# Reshaping a nanobody against a bacterial glyoxalase-family protein

We began with a nanobody that sat with its three CDR loops and part of its framework against the target, a bacterial glyoxalase/bleomycin resistance protein/dioxygenase. All structures here were predicted, and every verdict on binding was computed from their interfaces rather than measured.

Target sequence: MKRFHIALAVANLDESIGDYSRRLGQSPSAVVPGQYAMWRTDLLNFSINEKPEKAGQLRHIGFEDDAAEGYSSSFDVNGLEWELFSAAEQDARIVSTYGIPAPR

Starting nanobody: EVQLVESGGGLVQPGGSLRLSCVGSGRLDSNYTTGWYRQAPGQEPEFLARITYRDRLYYADSVKGRFTISRDLAKSTVYLQMDYLKPEDTAVYYCNAFDNDEEKAAWGQGTQVTVSS

Computed backbone of the complex, before any changes:
């Protein structure tokens, strides 16, 4: 299974979660309150980060692919970063990036 | 990486109050997004409250109106005021600090809060 990945910076996470959930027809698959949200639809892996000073900017794109081993990225001819990762790797990186403690 | 130390936990009766503190080593300045989580045995960590590096506040529905996050940047300290405590609030409480430039989080070792009648 393969999804196209888009990552955006947004001004207000809660407002953006409301807007993008309506547009995508579902609630987020992951939320780190005040920092991050991500939706997994049939074809799209869409994520947002609250960075008000960069609102509206594309952070990176790529593919979520069940066959991917680990995380990788490269830059295209225009300097845009393209990521490749599995859903499981993305879930793990959400924990490592935002520091949610492991269950005890 | 900043290191965090929580304090202020303890035993309290239902309906009581506690104020938790989280002190950062080095300077916990305005570039950090700071927050509180808790974890009871056998459960997943639960988000409680956050102050973003742009001073926006977020609270979990379970604690809105009872818990208040604040910070004192001069003291590199984040606070959690907990009022109207219930037995269900019993957990280990962790603070975190996320560096918005490095995009890395630091976590404290936790402080135990026990609410029992």
């Amino acid at each position: 299974m393969k999804r196209f990945h888009i990552a955006l910076a947004v001004a207000n996470l809660d407002e953006s979660i409301g807007d993008y959930s309506r547009r995508l027809g579902q609630s987020p698959s992951a939320v780190v309150p005040g920092q991050y949200a991500m939706w997994r639809t049939d074809l799209l892996n869409f994520s947002i980060n609250e960075k008000p000073e960069k609102a509206g900017q594309l952070r990176h794109i790529g593919f979520e692919d069940d066959a991917a081993e680990g995380y990788s990225s490269s830059f295209d001819v225009n300097g845009l970063e393209w990521e490749l990762f599995s859903a499981a790797e993305q879930d793990a990186r959400i924990v490592s990036t935002y520091g949610i403690p492991a269950p005890r | 990486e900043v290191q965090l130390v929580e304090s202020g936990g303890g035993l309290v009766q239902p309906g009581g109050s506690l104020r938790l503190s989280c002190v950062g080593s080095g300077r916990l300045d305005s570039n950090y997004t700071t927050g509180w989580y808790r974890q009871a045995p056998g459960q997943e960590p639960e988000f409680l409250a956050r102050i973003t590096y742009r001073d926006r506040l977020y609270y979990a529905d379970s604690v809105k109106g009872r818990f208040t996050i604040s910070r004192d940047l001069a003291k590199s300290t984040v606070y959690l005021q907990m009022d109207y405590l219930k037995p269900e609030d019993t957990a280990v409480y962790y603070c975190n600090a996320f560096d918005n430039d490095e995009e890395k989080a630091a976590w404290g070792q936790g402080t135990q809060v026990t609410v029992s009648s």

Numbering runs sequentially along each chain, without an antibody scheme. In CDR2, the binder's Arg50, Thr52, Tyr53, Arg54, Arg56 and Tyr58 faced the target's Asp14, Pro33 to Gln35, and Glu50 to Glu53. The binder's Thr33 in CDR1 and Phe98 in CDR3 both met target Gln35, while binder Glu103 formed salt bridges with target Lys51 and Arg59. From the framework, Phe47 lay against target Pro33, and Pro45 and Trp107 against the target loop around Ile100.

Each design made one replacement in the running best, initially this nanobody, and was compared with it.

## Thr33Ser

Thr33Ser was predicted to be advantageous and became the running best. The binder's threonine had rested against target Gln35, whereas serine, a methyl group smaller, only grazed it. Less contact was thus favored, perhaps because it relieved crowding.

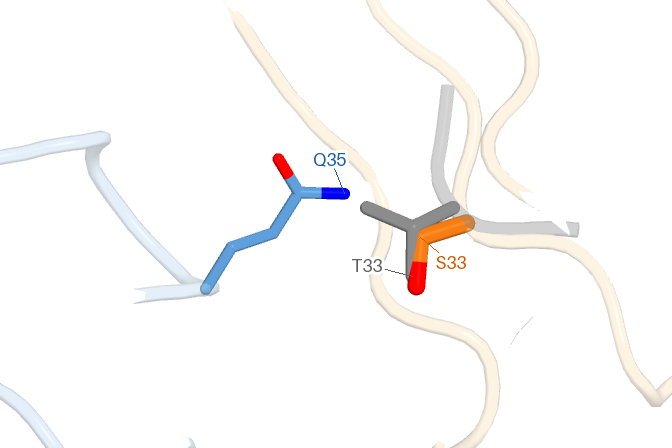
Thr33Ser beside target Gln35, with the old side chain gray, the new one orange and target residues blue. These views use one predicted model apiece and draw its polar contacts as dashes; the text goes by what most predictions agree on, which may be fewer bonds.

## Ser33Ile

Ser33Ile came out far behind in the prediction. Isoleucine restored close contact with target Gln35, and hydrogen bonds appeared elsewhere, but binder Tyr53 lost its packing on target Glu53, and binder Arg54 lost both Pro52 and its salt bridge to Glu53. Extra bulk may have shifted CDR2, which would fit the order of serine, threonine, isoleucine. Ser33 stayed.

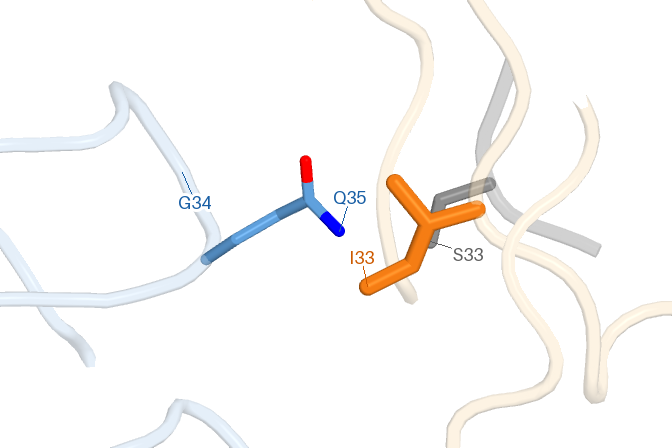
Ser33Ile with target Gly34 and Gln35.

## Tyr58Val

With Tyr58Val, the nanobody was predicted to bind better. The tyrosine had touched the target's Asp14, Pro33 and Gly34 and hydrogen-bonded to Glu50. Valine kept only the nonpolar contact with Pro33, but binder Arg56 gained a salt bridge to target Asp14. Removing the ring plausibly let the arginine reach that acid. The running best now carried Ser33 and Val58.

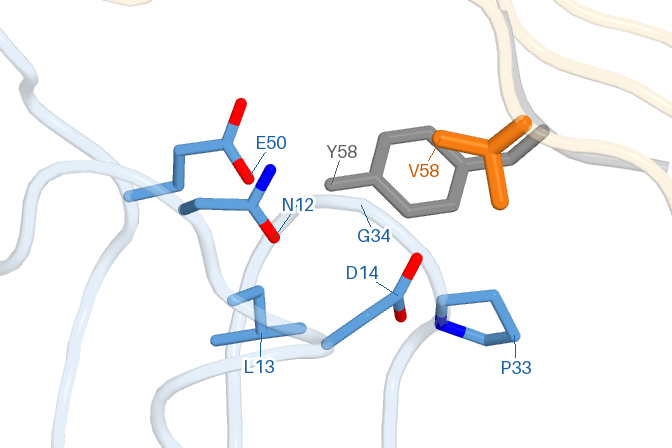
Tyr58Val with target residues including Asp14, Pro33, Gly34 and Glu50.

## Tyr53Ser

Tyr53Ser was predicted to be damaging. The binder's tyrosine had lain along the target loop of Lys51, Pro52 and Glu53, with a hydrogen bond to Glu53. Serine merely brushed Pro52. Binder Thr52 picked up contacts with target Glu50, but these apparently could not replace a broad ring covering the loop, and the tyrosine was kept.

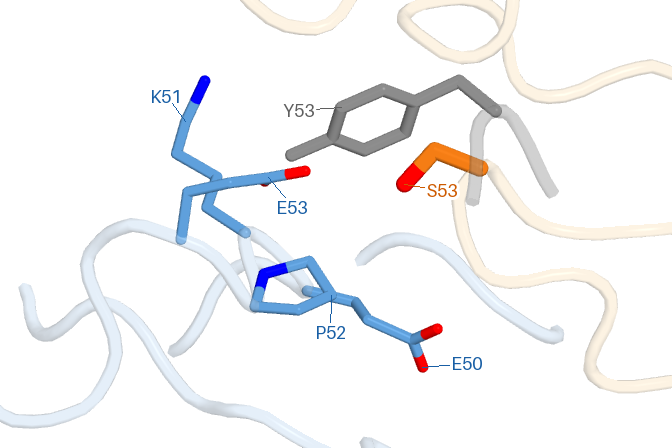
Tyr53Ser at the target's Glu50, Lys51, Pro52 and Glu53.

## Arg50Gln

The prediction put Arg50Gln far behind the running best. The binder's arginine had hydrogen-bonded to the backbone of target Pro33 and leaned on Gln35. Glutamine only skimmed this stretch. It can donate hydrogen bonds too, but it probably lacked the reach to make this one.

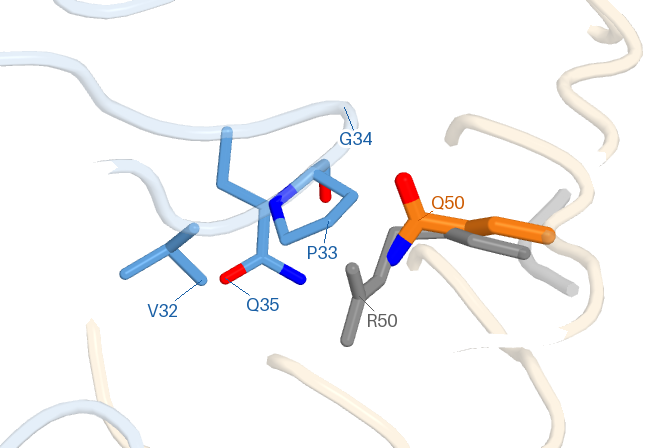
Arg50Gln facing target Val32, Pro33, Gly34 and Gln35.

## Phe98Ser

Phe98Ser was predicted to bind much worse. The binder's phenylalanine had fitted against target Gln35 and the helical residues Thr97 and Tyr98. Serine exchanged all that for a hydrogen bond to Gln35, and binder Glu103 lost its salt bridge to target Lys51. A small polar group seemed a poor substitute for a nonpolar ring.

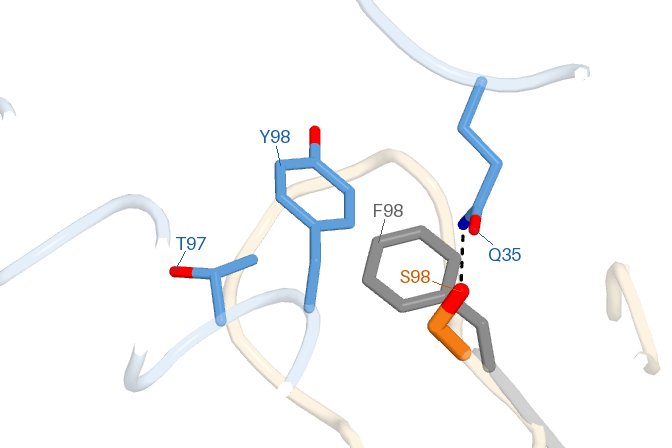
Phe98Ser with the target's Gln35, Thr97 and Tyr98.

## Phe98His

Phe98His came out well behind in the prediction. Histidine preserved the packing against target Gln35, Thr97 and Tyr98 and even added a hydrogen bond to Gln35. However, binder Tyr53 lost its hold on target Glu53. Touching the same neighbors was not enough, possibly because this more polar ring was costlier to bury or altered the pose.

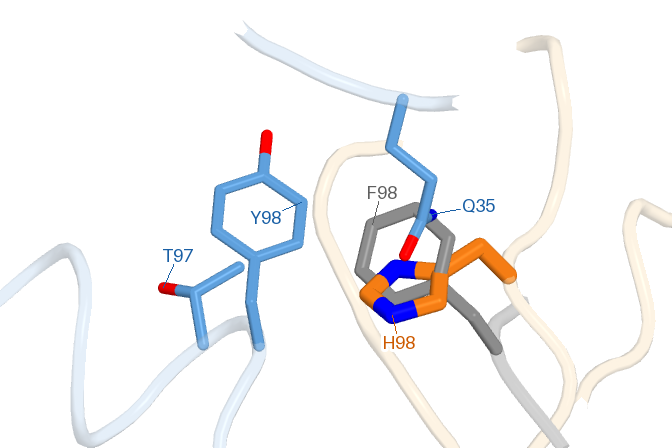
Phe98His among target Gln35, Thr97 and Tyr98.

## Phe98Thr

For Phe98Thr, the predicted damage was large. Like serine, threonine hydrogen-bonded to target Gln35 without replacing the ring's packing. The losses spread: the binder's Tyr53, Arg54 and Glu103 gave up contacts with the target's Glu53, Pro52 and Lys51, respectively. This suggested that the phenylalanine helped seat other parts of the nanobody.

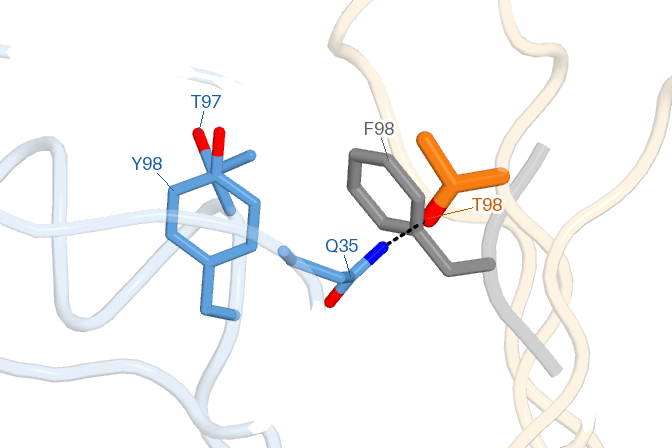
Phe98Thr next to target Gln35, Thr97 and Tyr98.

## Val58Thr

Val58Thr was predicted to be severely damaging. The binder's valine had rested on target Pro33, but with threonine the complex could not be modelled reliably, so there were no new contacts to read. The two side chains have nearly the same shape, with a hydroxyl in place of a methyl, so polarity beside the proline was a plausible cause.

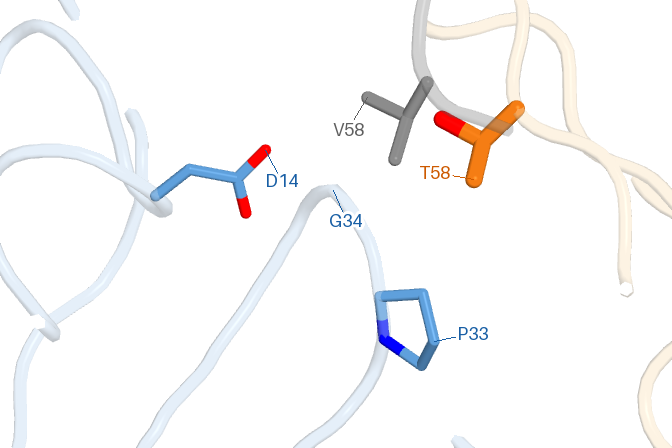
Val58Thr near target Asp14, Pro33 and Gly34.

## Phe98Asp

Phe98Asp fell far behind in the prediction, and its placement on the target was uncertain. Aspartate removed the ring that had met target Gln35, Thr97 and Tyr98. It would also have put a charge against an uncharged patch, where shedding its surrounding water would probably be costly.

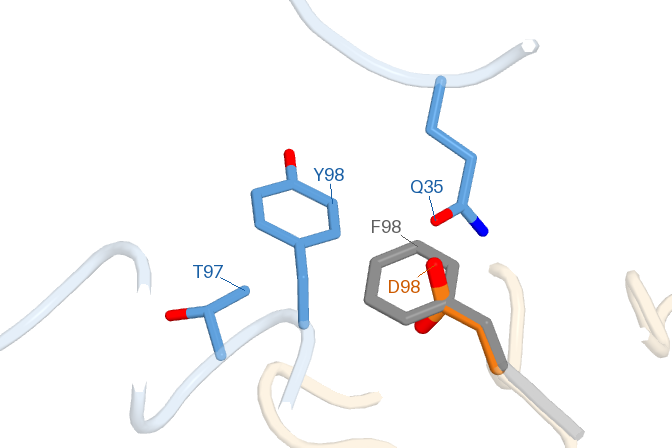
Phe98Asp laid onto the earlier design's pose, with target Gln35, Thr97 and Tyr98.

## Asn96Trp

With Asn96Trp, predicted binding was much worse. The binder's asparagine, at the base of CDR3, had made no consistent contact with the target, and the tryptophan design had no dependable docked position. Contacts therefore offered no explanation, though such a large ring may simply not have fitted.

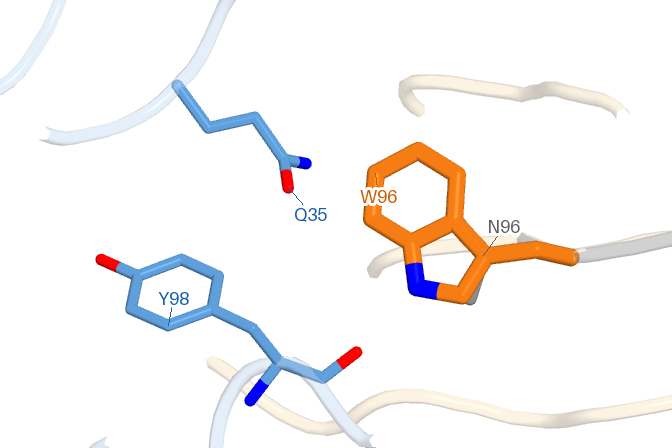
Asn96Trp placed on the earlier design's pose, with target Gln35 and Tyr98.

## Arg50Ser

Arg50Ser came out behind in the prediction. Serine lost the hydrogen bond to the backbone of target Pro33 and the packing on Gln35, leaving only a faint touch on Pro33, while binder Thr52 settled against target Gly34. Both shorter replacements pointed to the value of arginine's reach, although the contacts did not explain why serine cost less than glutamine.

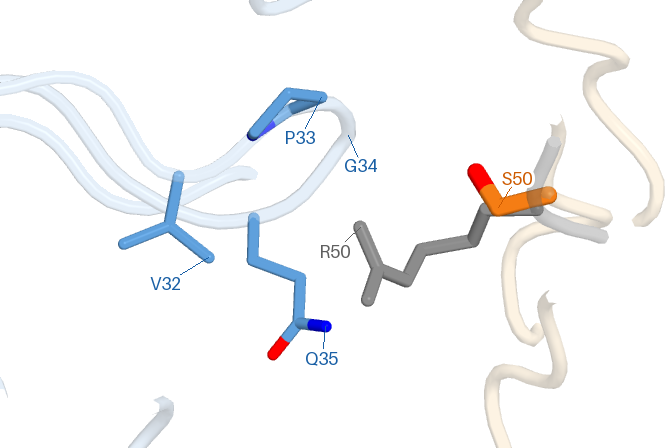
Arg50Ser opposite target Val32, Pro33, Gly34 and Gln35.

## Asn96Ile

Asn96Ile was predicted to do substantial damage. Isoleucine made glancing contact with target Tyr98, where asparagine had made nothing steady, and binder Arg50 gained a hydrogen bond to target Gln35. No lost contact accounted for the result. Since tryptophan had also fared badly, the small polar asparagine may have supported the shape of CDR3.

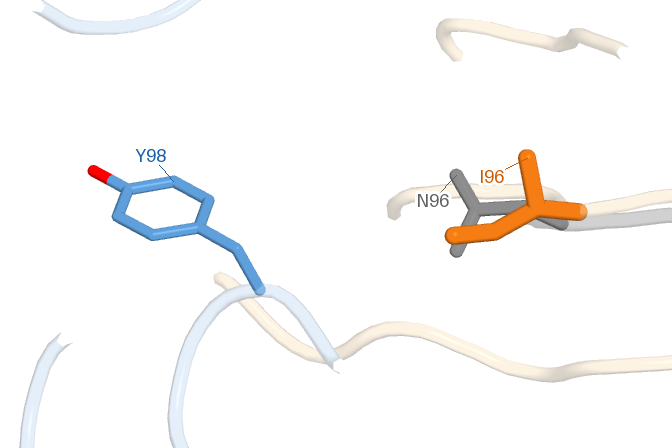
Asn96Ile beside target Tyr98.

## Val58Asn

The Val58Asn design was predicted to bind far worse. A polar amide replaced the side chain that had lain on target Pro33, and no trustworthy arrangement of the complex emerged. Taken with tyrosine and threonine, this suggested that the position suited something both compact and nonpolar.

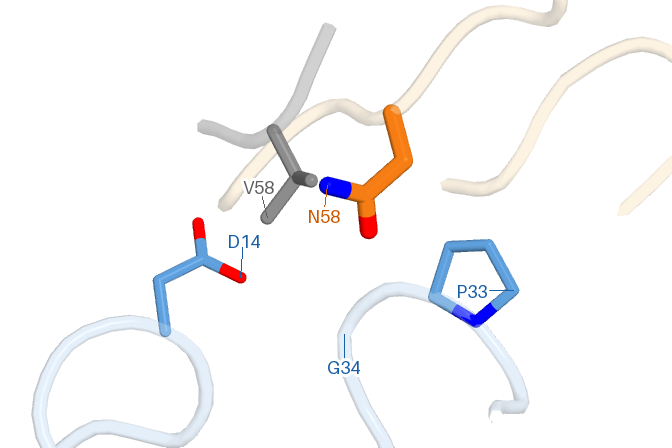
Val58Asn with target Asp14, Pro33 and Gly34.

## Tyr53Asn

In the prediction, Tyr53Asn came out behind. Asparagine kept a hydrogen bond to target Glu53 but lost the tyrosine's packing along Lys51, Pro52 and Glu53, and binder Arg54 gained contact with that glutamate. Because the hydrogen bond survived, the ring's surface seemed to be what was missing, as it had been with serine.

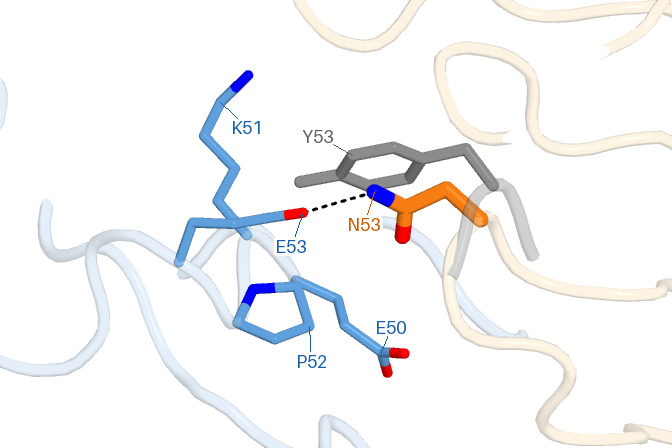
Tyr53Asn along target Glu50, Lys51, Pro52 and Glu53.

## Thr52His

Thr52His was predicted to be strongly damaging. The binder's threonine had only lightly touched target Gly34 and Glu50, and with histidine the model could not place the nanobody with confidence. The ring may have crowded the interface or disturbed CDR2, since light contact need not mean spare room.

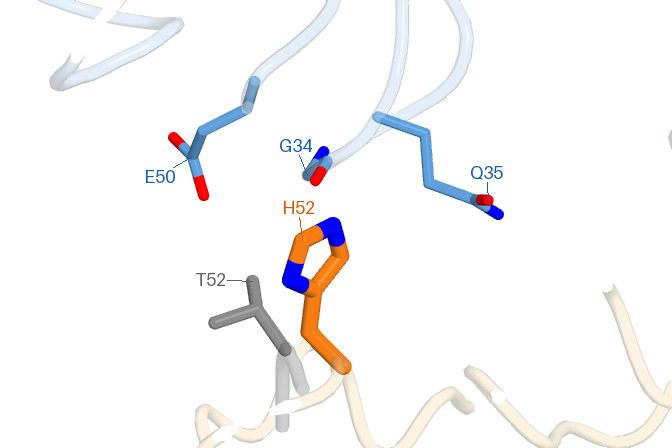
Thr52His near target Gly34, Gln35 and Glu50.

## Arg56Ser

Arg56Ser landed far behind in the prediction. The binder's arginine had lain against target Asn12 and formed salt bridges with Asp14 and Glu50, whereas serine made no lasting contact. Binder Tyr37 and Trp107 gained contacts with target Tyr98, but these apparently did not make up for losing a long, positive side chain between the acids.

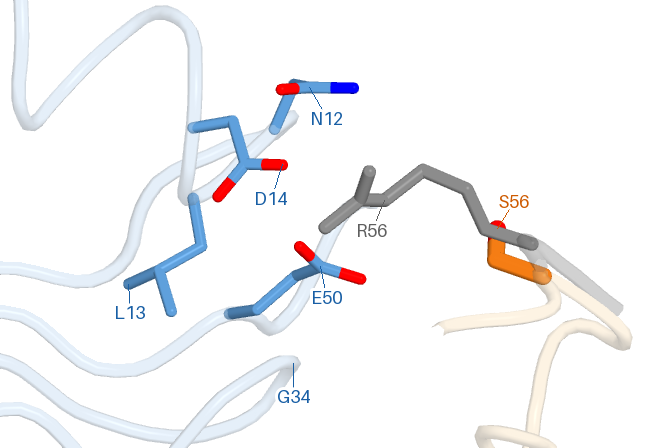
Arg56Ser with target residues including Asn12, Asp14 and Glu50.

## Phe98Tyr

Phe98Tyr was predicted to bind worse, though by less than the other replacements at this position. Tyrosine still packed against target Gln35 and Tyr98 but no longer against Thr97. The shared six-membered ring probably preserved part of the fit, while the added hydroxyl may have nudged it out of place. Phenylalanine stayed.

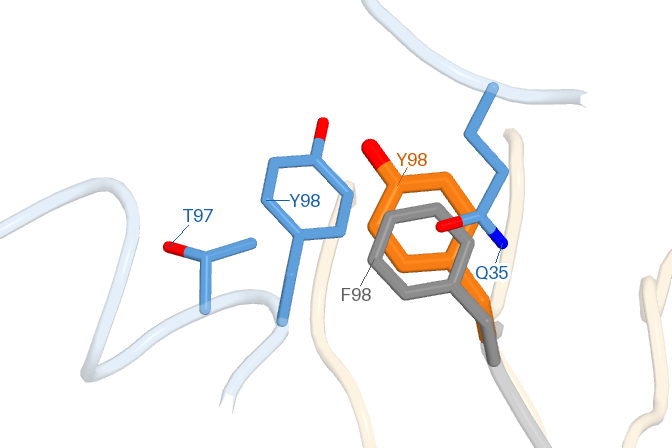
Phe98Tyr against target Gln35, Thr97 and Tyr98.

## The resulting design and what the target wants

The best design overall was Thr33Ser + Tyr58Val. It came out far ahead of the start in the prediction, with a confidently modelled interface.

Final nanobody: EVQLVESGGGLVQPGGSLRLSCVGSGRLDSNYSTGWYRQAPGQEPEFLARITYRDRLVYADSVKGRFTISRDLAKSTVYLQMDYLKPEDTAVYYCNAFDNDEEKAAWGQGTQVTVSS

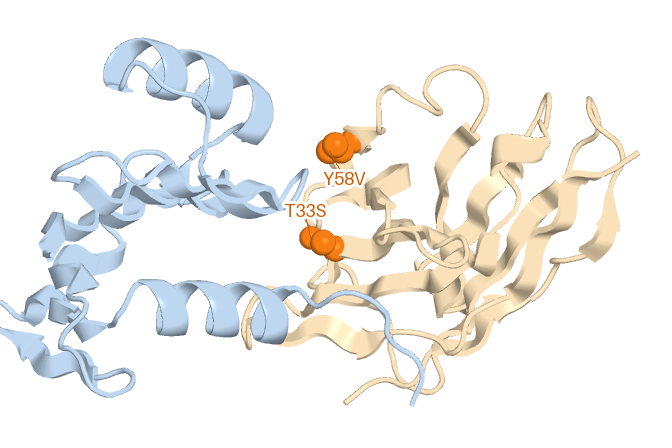
The whole final complex, with the target pale blue, the binder pale orange and the Thr33Ser and Tyr58Val side chains as orange spheres.

The predictions favored an interface carried by the binder's arginines and aromatic rings. Arg50 reached the backbone of target Pro33, and Arg56 supplied positive charge between target Asp14 and Glu50. Tyr53 covered the target loop from Lys51 to Glu53, while Phe98 set a nonpolar ring against target Gln35, Thr97 and Tyr98. The salt bridges from binder Arg54 and Glu103 and the framework contacts of Pro45, Phe47 and Trp107 persisted, but those residues were never varied.

Around these, the predictions favored small binder side chains: serine at 33, nonpolar valine at 58 against target Pro33, and the original Thr52 and Asn96. They argued against added bulk at 33, 52 or 96, polar groups at 58 or 98, and shortening 50, 53 or 56. Nor was an extra hydrogen bond a reliable guide: new ones to target Gln35 appeared repeatedly in designs predicted to bind worse.